# An antibody interface on a helix of Pdzd8

An arginine on a helix of Drosophila melanogaster PDZ domain-containing protein 8 (Pdzd8) meets both chains of the antibody Fv examined here. Toward one end of that helix lie asparagines and hydrophobic side chains, and toward the other lie further positive charges.

Target sequence: HQESLRRASALVSLNFVMQFLFHEFKNSNRVRKWFYRKLSIELDELISKTTTGKLLDKLTIKELELGDQFPDVKSLSVHNVELDKDEQRIENLDLLLDINYVGNFTTSIDADMVLGKKGSITLRVKQLSGMARLQFTRKPYTHWSISFLGDPELILDIESKYQGRQMQSNITNLISNQIRKAVRRKHTLPNYKLRYKP

Starting Fv sequence: VH: QVQLVQSGAEVKKPGASVKVSCKASGYLFTSEVIHWVRQAPGQGLEWIGRIIPVWGTHNYNQKFENRVTMTRDTSTSTAYMELSRLRSEDTAVYYCARASYDSSGYEYFDYWGQGTTLTVSS VL: DIQMTQSPSSLSASVGDRVTITCKASQSVRVSGDSFMNWYQQKPGKAPKLLIYDASNLQSGVPSRFSGSGSGTDFTLTISPVQAEDFATYYCQQSYDDPYTFGAGTKLELK

The two are predicted to dock like this:
């Protein structure tokens, strides 16, 4: 009867429940729409920041698949809890999670370029792991937020085509380089938090 | 064998423009990225920008953005850098360099051109 | 812009010495365990030559007396033992964020 064994059993149960909920809701229109919106914002920002954007007429998200697994929680701890004056409601809750994701999130993006040129990228997340902060707060409004505390491990599979032909591996590796750097800049504290309203 | 051969030395007056060429051989030109770097006499290295030959797209160091134009001709495997409104402080050796990437996307400059000396003087 | 602070600016050594050159980035250049830091050697009148990529990986054809270490912000190039052909200027360079930037250089001279 070691407490470490009970905590390990609780984590197994938590992960099972989360996988169940993920499979029940992964195809919901609301969840998919949220991911489309987030991805569209990232694509628009990419276009506006590069001269490549001057060569593009349109980017289209062709596929968005949330994958086959929810992130596995290796550890979970409460970092901070604050209650309201009546001690009935949580005002702030900080959770620290050590997560490992291998669920193969996949997106395919088509690019219509000037002069009738066509490109496409298929991106698959093979691994995303690291320590994350999941925060609930009621101020300035009630929401959850999530961000990585440090540099997460990110492994991507990328396929890229130009004019219907597979691009050379080094150009695909360039694209991987830019995506890895963008994730580091945008989704790691202190720079950015993904926020979610309940 | 990978080789980058640059055009010859240039002497220009202030206010003029220069166009430096970089001819690539020994690899598929559209498969790699070309960067431009300069070095003023007795000074260190300064990144000017990159061009992606397969698409013809580029990214410039903000310091040069209103004066530099990078182009390429895929039929001759040649990258070009044009710098306009030249000043005496643009006197430098200009290098092209090939960027290579490993499978995780890490970037390094593995091959360099021989350099093109630009002198800007009255 | 990420500033690369290299020290010392110059140093003198004899053949057979151990030499250490440091480079400090003004912010972390690490992504997913990789440190986007390269080392180049440049001899007078020549283009730079890549020595070390990803902070510690030796480029093909570079002698094993060159080694790199460090992660994040603090990086070190070590030459041991120094040979006659190693007298040159050494540059660190970050490839993490545009504009890519180089250290000011370290000139290694014969004592």
């Amino acid at each position: 009867h070691q407490e470490s064994l009970r905590r390990a059993s609780a984590l197994v149960s938590l992960n099972f429940v989360m996988q169940f909920l993920f499979h029940e809701f992964k195809n919901s229109n609301r969840v998919r729409k949220w991911f489309y919106r987030k991805l569209s914002i990232e694509l628009d920002e990419l276009i506006s920041k590069t001269t490549t954007g001057k060569l593009l007429d349109k980017l289209t998200i062709k596929e968005l698949e949330l994958g086959d697994q929810f992130p596995d929680v290796k550890s979970l701890s409460v970092h901070n809890v604050e209650l309201d004056k009546d001690e009935q409601r949580i005002e702030n809750l900080d959770l620290l999670l050590d997560i490992n994701y291998v669920g193969n999130f996949t997106t395919s993006i088509d690019a219509d370029m000037v002069l009738g040129k066509k490109g496409s990228i298929t991106l698959r997340v093979k691994q995303l792991s690291g320590m994350a902060r999941l925060q609930f707060t009621r101020k300035p409004y009630t929401h959850w937020s999530i961000s990585f505390l440090g540099d997460p491990e990110l492994i991507l599979d990328i396929e890229s085509k130009y004019q219907g032909r597979q691009m050379q591996s080094n150009i695909t590796n360039l694209i991987s380089n830019q995506i890895r750097k963008a994730v580091r800049r945008k989704h790691t504290l202190p720079n950015y938090k993904l926020r979610y309203k309940p | 064998q990978v080789q980058l051969v640059q055009s010859g030395a240039e002497v220009k007056k202030p206010g003029a423009s220069v166009k430096v060429s970089c001819k690539a051989s020994g690899y598929l030109f559209t498969s790699e990225v070309i960067h431009w770097v300069r070095q003023a006499p007795g000074q260190g290295l300064e990144w000017i920008g990159r061009i992606i030959p397969v698409w013809g797209t580029h990214n410039y160091n903000q310091k040069f953005e209103n004066r530099v134009t990078m182009t390429r001709d895929t039929s001759t495997s040649t990258a070009y850098m044009e710098l306009s409104r030249l000043r005496s402080e643009d006197t430098a050796v200009y290098y092209c360099a090939r960027a290579s990437y490993d499978s995780s996307g890490y970037e390094y400059f593995d091959y360099w051109g021989q350099g093109t000396t630009l002198t800007v003087s009255s | 812009d990420i500033q690369m602070t290299q020290s010392p600016s110059s140093l003198s050594a004899s053949v057979g010495d151990r030499v250490t050159i440091t480079c400090k980035a003004s912010q972390s250049v690490r992504v997913s365990g990789d440190s986007f830091m390269n080392w180049y050697q440049q001899k007078p009148g020549k283009a730079p030559k890549l020595l070390i990529y990803d902070a510690s990986n030796l480029q093909s054809g570079v002698p094993s007396r060159f080694s790199g270490s460090g992660s994040g912000t603090d990086f070190t190039l070590t030459i041991s033992p120094v040979q006659a052909e190693d007298f040159a200027t050494y540059y660190c360079q970050q490839s993490y964020d545009d504009p890519y930037t180089f250290g000011a250089g370290t000139k290694l001279e014969l004592k």

All structures and all gains or losses in binding are computed predictions, untested by experiment. Antibody residues are labelled heavy or light and numbered sequentially along each chain, and residues without a chain label belong to the target. Each candidate is made from and compared with the parent sequence, the best design up to that point.

In the starting model, the arginine, R180, forms a salt bridge with light D34 and hydrogen bonds to the backbones of heavy S104 and light V31. The heavy chain covers the stretch around N170, I171 and L174, while the light chain faces K181, R184, R185 and the loop at D151.

## The CDR-H1 edge

Replacing L with T at position 28 of the heavy chain improves predicted binding. The leucine rests against Q168 in a target loop, whereas the threonine has no lasting partner on the target. The contacts do not explain the gain, although a small polar residue may suit this peripheral location. Heavy T28 enters the parent sequence.

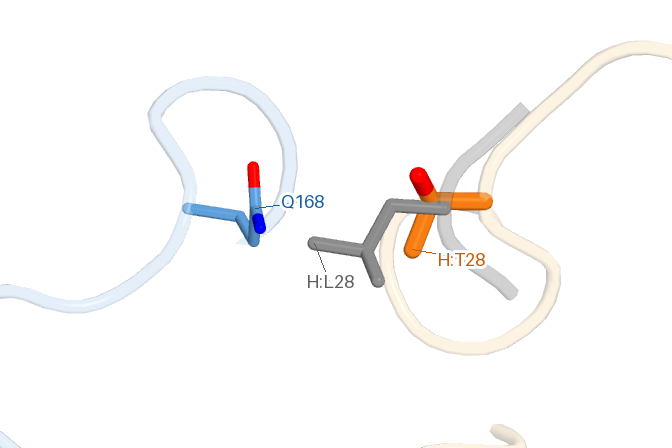
Heavy L to T at position 28 beside Q168, with the old side chain gray, the new one orange and the target blue. The close-ups each come from a single predicted structure, whose polar contacts are dashed; the discussion ignores those that don't recur across predictions.

## The loops along the helix

Two replacements in CDR-L1, D to W at position 34 and F to W at position 36 of the light chain, make the modelled interaction far weaker. In the parent sequence, light D34 pairs with R180 and light F36 lies against K181. The candidate cannot be placed reliably on the target. Lost charge pairing and added bulk are both plausible causes, and neither replacement is kept.

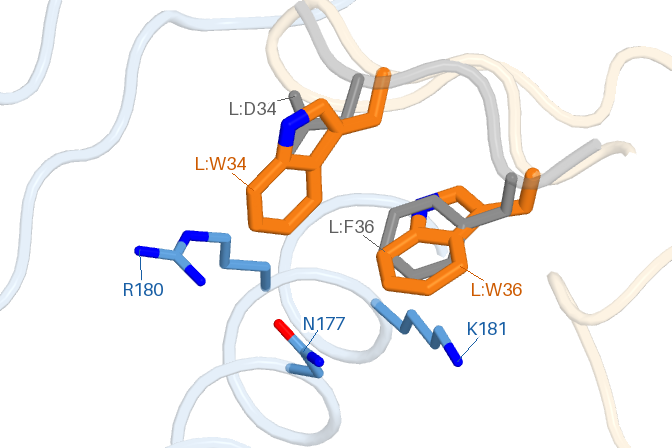
Light D to W at position 34 and F to W at position 36, with N177, R180 and K181.

Predicted binding is greatly reduced by heavy T to N at position 57 together with light F to S at position 36. Heavy T57, in CDR-H2, hydrogen bonds to T52 and sits against T52 and L55. Serine lacks the ring that light F36 lays against K181. With no dependable model of the new complex, the loss cannot be assigned to either site, and the parent sequence stands.

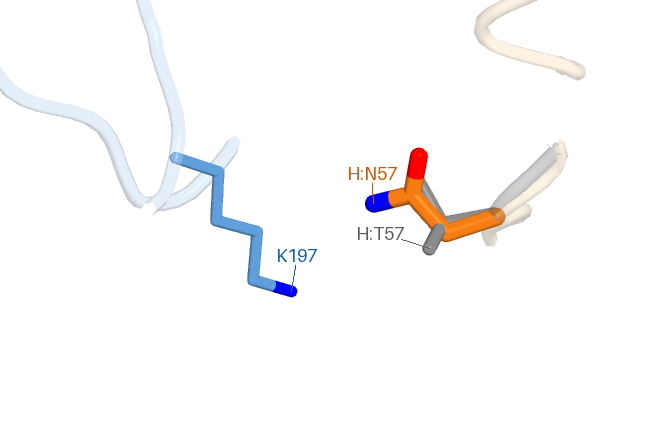
Heavy T to N at position 57 near K197, with the parent overlaid on the candidate's pose.

On its own, light F to W at position 36 is computed to be unfavorable. Tryptophan keeps the contact with K181 and also reaches N177. Elsewhere, however, heavy W55 loses Y162 and M167, and heavy R50 comes close to the like charge of K181. The larger ring may shift the whole antibody, so that a local gain costs packing at a distance. The parent sequence keeps phenylalanine.

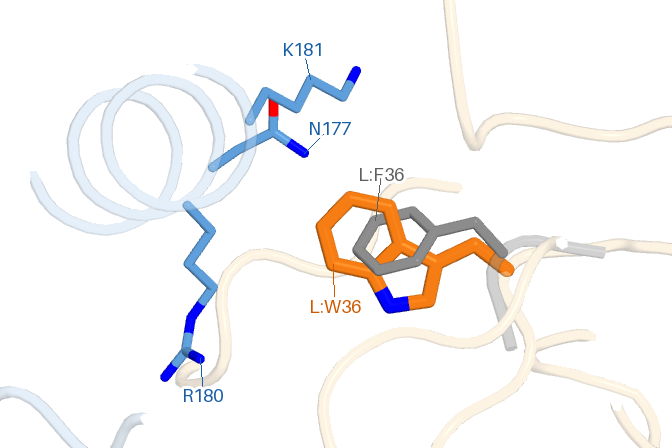
Light F to W at position 36, with N177, R180 and K181.

The candidate with heavy D to W at position 102, in CDR-H3, is far inferior by the score and is set aside. The aspartate hydrogen bonds to N173 through its backbone, while the tryptophan version has no well-defined placement. Tryptophan has the same backbone groups, so that bond alone does not explain the result. The side chain may instead influence the shape of the loop.

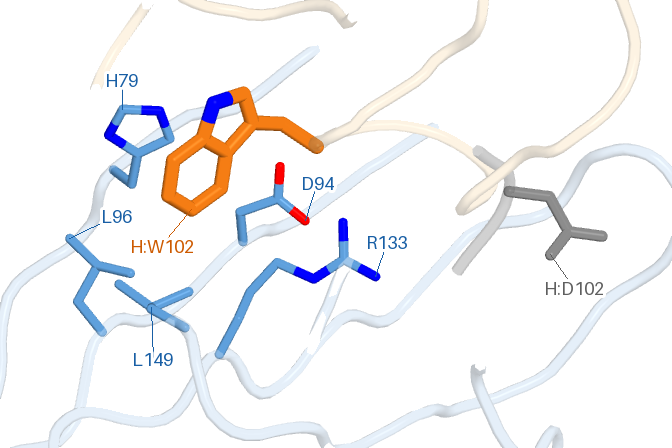
Heavy D to W at position 102 near H79, D94, L96, R133 and L149, with the parent overlaid on the candidate's pose.

With heavy E to H at position 32 and light F to Y at position 36, the modelled interaction gets stronger. Histidine stays against N170 but gives up the glutamate's hydrogen bond, and the backbones of heavy S31 and Y101 now bond to N170 instead. Tyrosine preserves the ring contact with K181, while heavy H58 loses its hold on T51. The new bonding around N170 may contribute, but neither replacement can be credited alone. Both are carried forward.

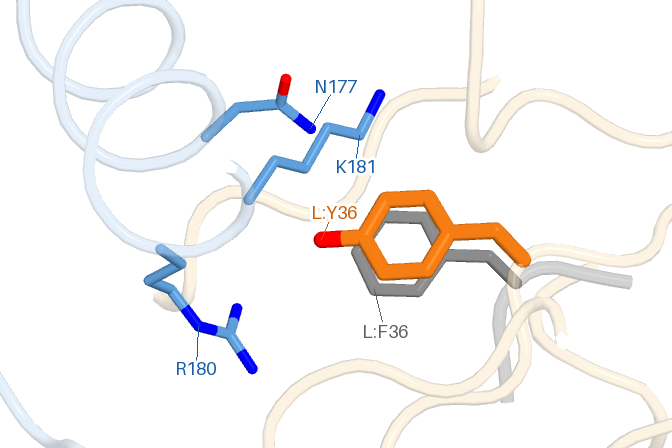
Light F to Y at position 36, with N177, R180 and K181.

## The CDR-L1 tip and the heavy-chain surface

Combining heavy H to L at position 32 with light V to A at position 31 sharply reduces predicted binding. Heavy H32 lies against N170, and light V31 nestles among R180, K181 and R184. The new contacts are too uncertain to read. Leucine may be a poor neighbor for the asparagine, and alanine may cover too little of the basic side chains' hydrocarbon stems. The pair is dropped.

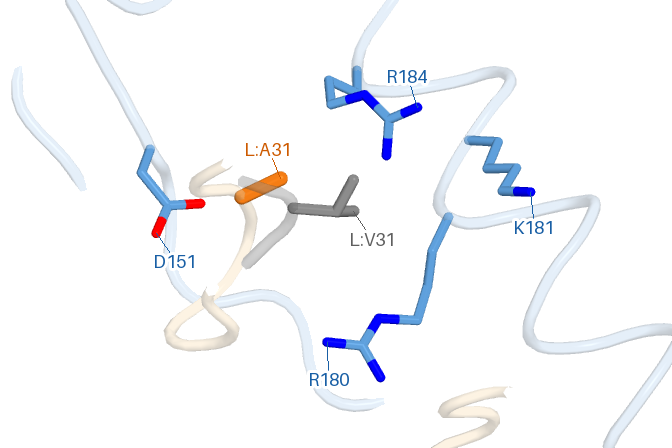
Light V to A at position 31, with D151, R180, K181 and R184.

Heavy S to D at position 104 with light V to L at position 31 leaves predicted binding essentially unchanged. The aspartate retains serine's backbone hydrogen bond to R180 without forming a salt bridge. Leucine keeps valine's contacts and adds D151, but light R30 loses contact with D151 and R184. These exchanges may cancel out, and the parent sequence remains as it is.

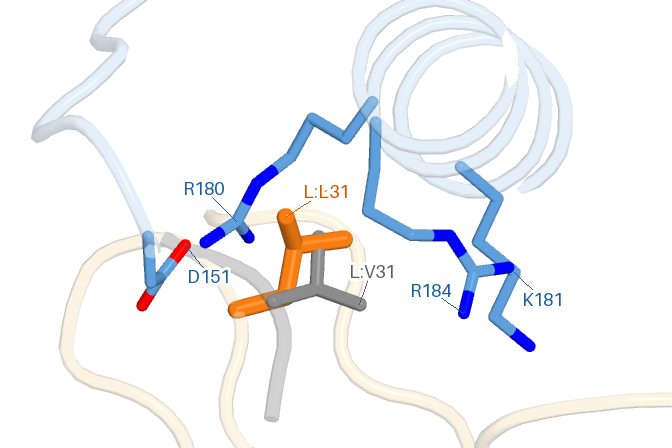
Light V to L at position 31, with D151, R180, K181 and R184.

The pairing of heavy D to E at position 102 and light Y to F at position 36 is computed to be strongly unfavorable. The parent residues supply a backbone bond to N173 and packing against K181, respectively, but the candidate settles into no trustworthy arrangement and is discarded. Phenylalanine is accommodated in earlier parent sequences, which casts suspicion on the longer glutamate without isolating its effect.

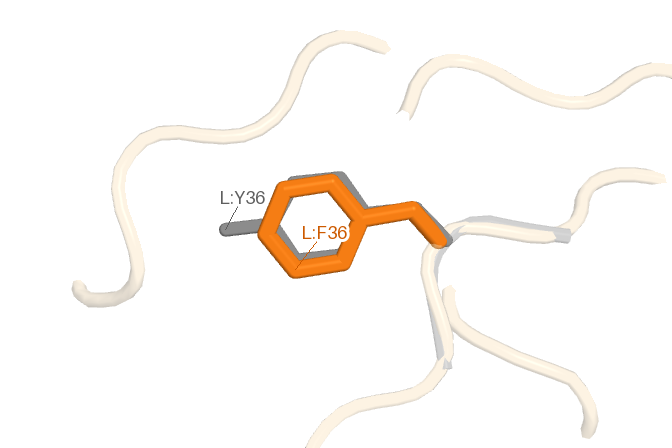
Light Y to F at position 36, with the parent overlaid on the candidate's pose and no target residue near enough to draw.

The modelled interaction becomes much weaker with heavy W to I at position 55 and light V to D at position 31. Heavy W55, in CDR-H2, spans a hydrophobic patch of Y162, M167 and I171, which isoleucine would probably cover less fully. Aspartate offers charge to R180, K181 and R184 but removes valine's nonpolar surface. No reliable complex emerges to separate these effects, and neither replacement is retained.

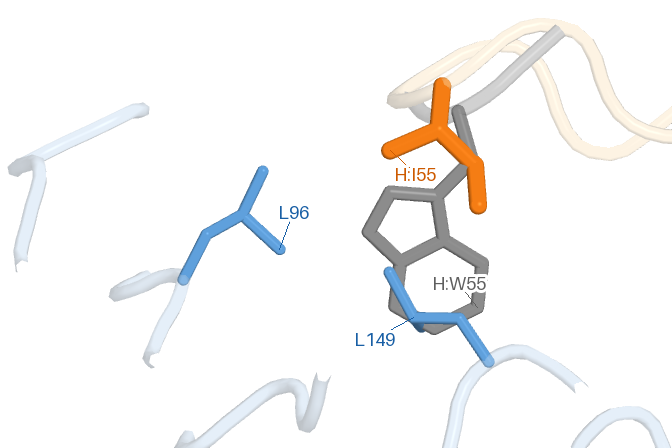
Heavy W to I at position 55 near L96 and L149, with the parent overlaid on the candidate's pose.

Heavy W to S at position 55, joined by light Y to F at position 36, is far inferior by the score. Serine offers little to the hydrophobic patch, whereas phenylalanine retains a ring that could lie against K181. The geometry is again unresolved, and the parent sequence stays. Both candidates lacking heavy W55 suggest a need for its broad ring, although each carries a second replacement.

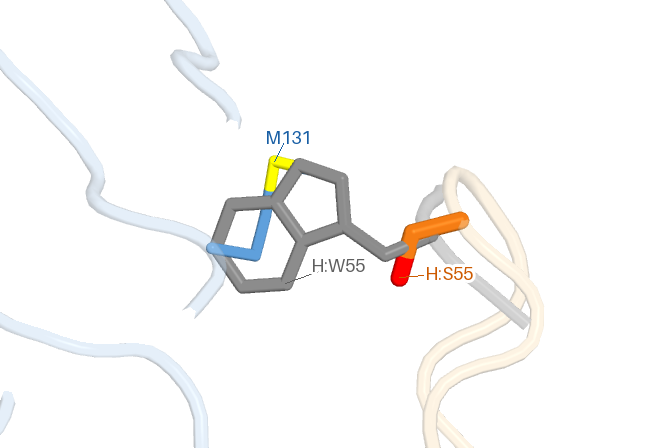
Heavy W to S at position 55 near M131, with the parent overlaid on the candidate's pose.

## The basic patch and its neighboring strand

Heavy R to Y at position 50 and light V to F at position 31 together improve predicted binding. The arginine has no persistent target contact, and the tyrosine only grazes Q178, though the replacement removes a positive charge facing a basic surface. Phenylalanine keeps valine's packing against R180 and R184, gives up K181 and the backbone bond to R180, and extends to P152, L154 and V183. It appears to fill a hydrophobic recess between helix and strand. Light Y36 also trades its K181 contact for a hydrogen bond to R184. Both replacements join the parent sequence, their separate contributions unknown.

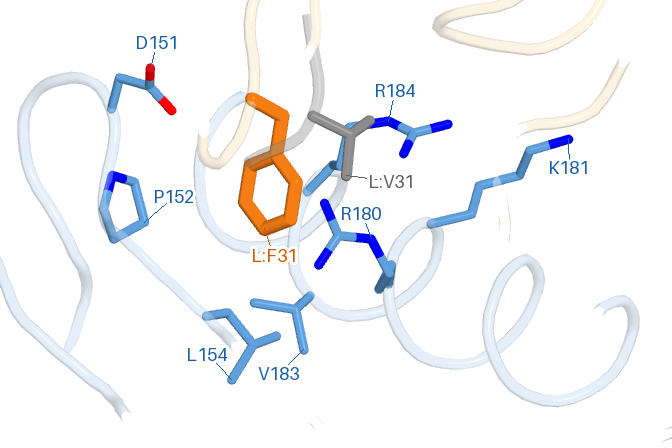
Light V to F at position 31, with D151, P152, L154, R180, K181, V183 and R184.

Changing light F to Q at position 31 reduces predicted binding. Glutamine makes hydrogen bonds with D151, R180 and R184, but loses the packing against P152, L154 and V183. This single replacement suggests that filling the recess is worth more than adding polar bonds, which must compete with water. Light F31 stays.

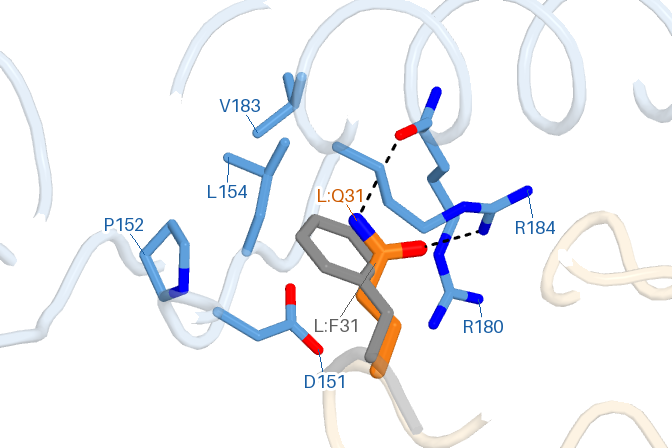
Light F to Q at position 31, with D151, P152, L154, R180, V183 and R184.

In CDR-L3, light D to Q at position 98 is computed to be about neutral. Aspartate forms salt bridges with K181 and R185, which glutamine merely brushes. These bridges seem to add little net benefit, perhaps because neighboring light D97 already pairs with R185. The parent sequence keeps the aspartate.

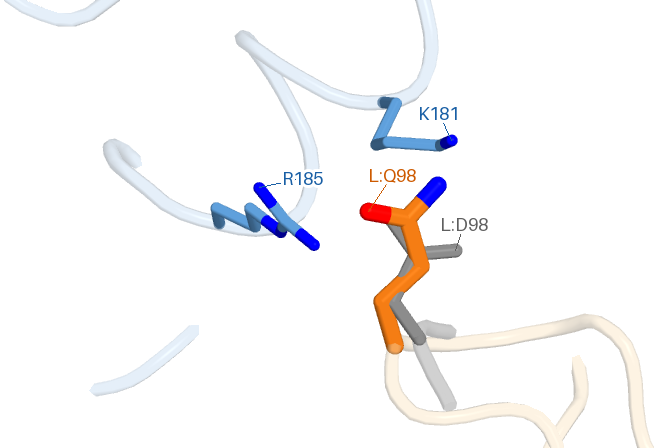
Light D to Q at position 98, with K181 and R185.

## The whole interface

The best design carries heavy T28, H32 and Y50 with light F31 and Y36. Its predicted binding is greatly improved over the start, and its interface is modelled with confidence.

Final Fv sequence: VH: QVQLVQSGAEVKKPGASVKVSCKASGYTFTSHVIHWVRQAPGQGLEWIGYIIPVWGTHNYNQKFENRVTMTRDTSTSTAYMELSRLRSEDTAVYYCARASYDSSGYEYFDYWGQGTTLTVSS VL: DIQMTQSPSSLSASVGDRVTITCKASQSVRFSGDSYMNWYQQKPGKAPKLLIYDASNLQSGVPSRFSGSGSGTDFTLTISPVQAEDFATYYCQQSYDDPYTFGAGTKLELK

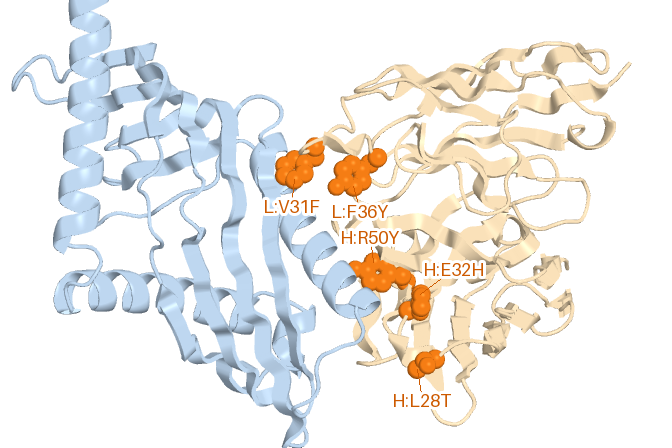
The final complex, with the target pale blue, the antibody pale orange and side chains that differ from the start as orange spheres.

The predictions favor aromatic packing at both ends of the site. Light position 31 does best with phenylalanine reaching P152, L154 and V183, and heavy position 55 appears to need tryptophan over Y162, M167, I171 and I175. Between them, CDR-H3 follows the helix with backbone hydrogen bonds, and the short aspartate is preferred at heavy position 102. The basic patch is met by acidic light D34 and D97 and a single aromatic ring at light position 36, while the charge at light position 98 appears dispensable. Threonine is favored over leucine at heavy position 28. Heavy H32 is supported only together with light Y36, and heavy Y50 only together with light F31.

The predictions argue against tryptophan at light position 36 or heavy position 102, and against exchanging the ring of light F31 for a polar side chain. On the less direct evidence of paired replacements, they also discourage shrinking heavy W55 or removing the light-chain aspartate that pairs with R180.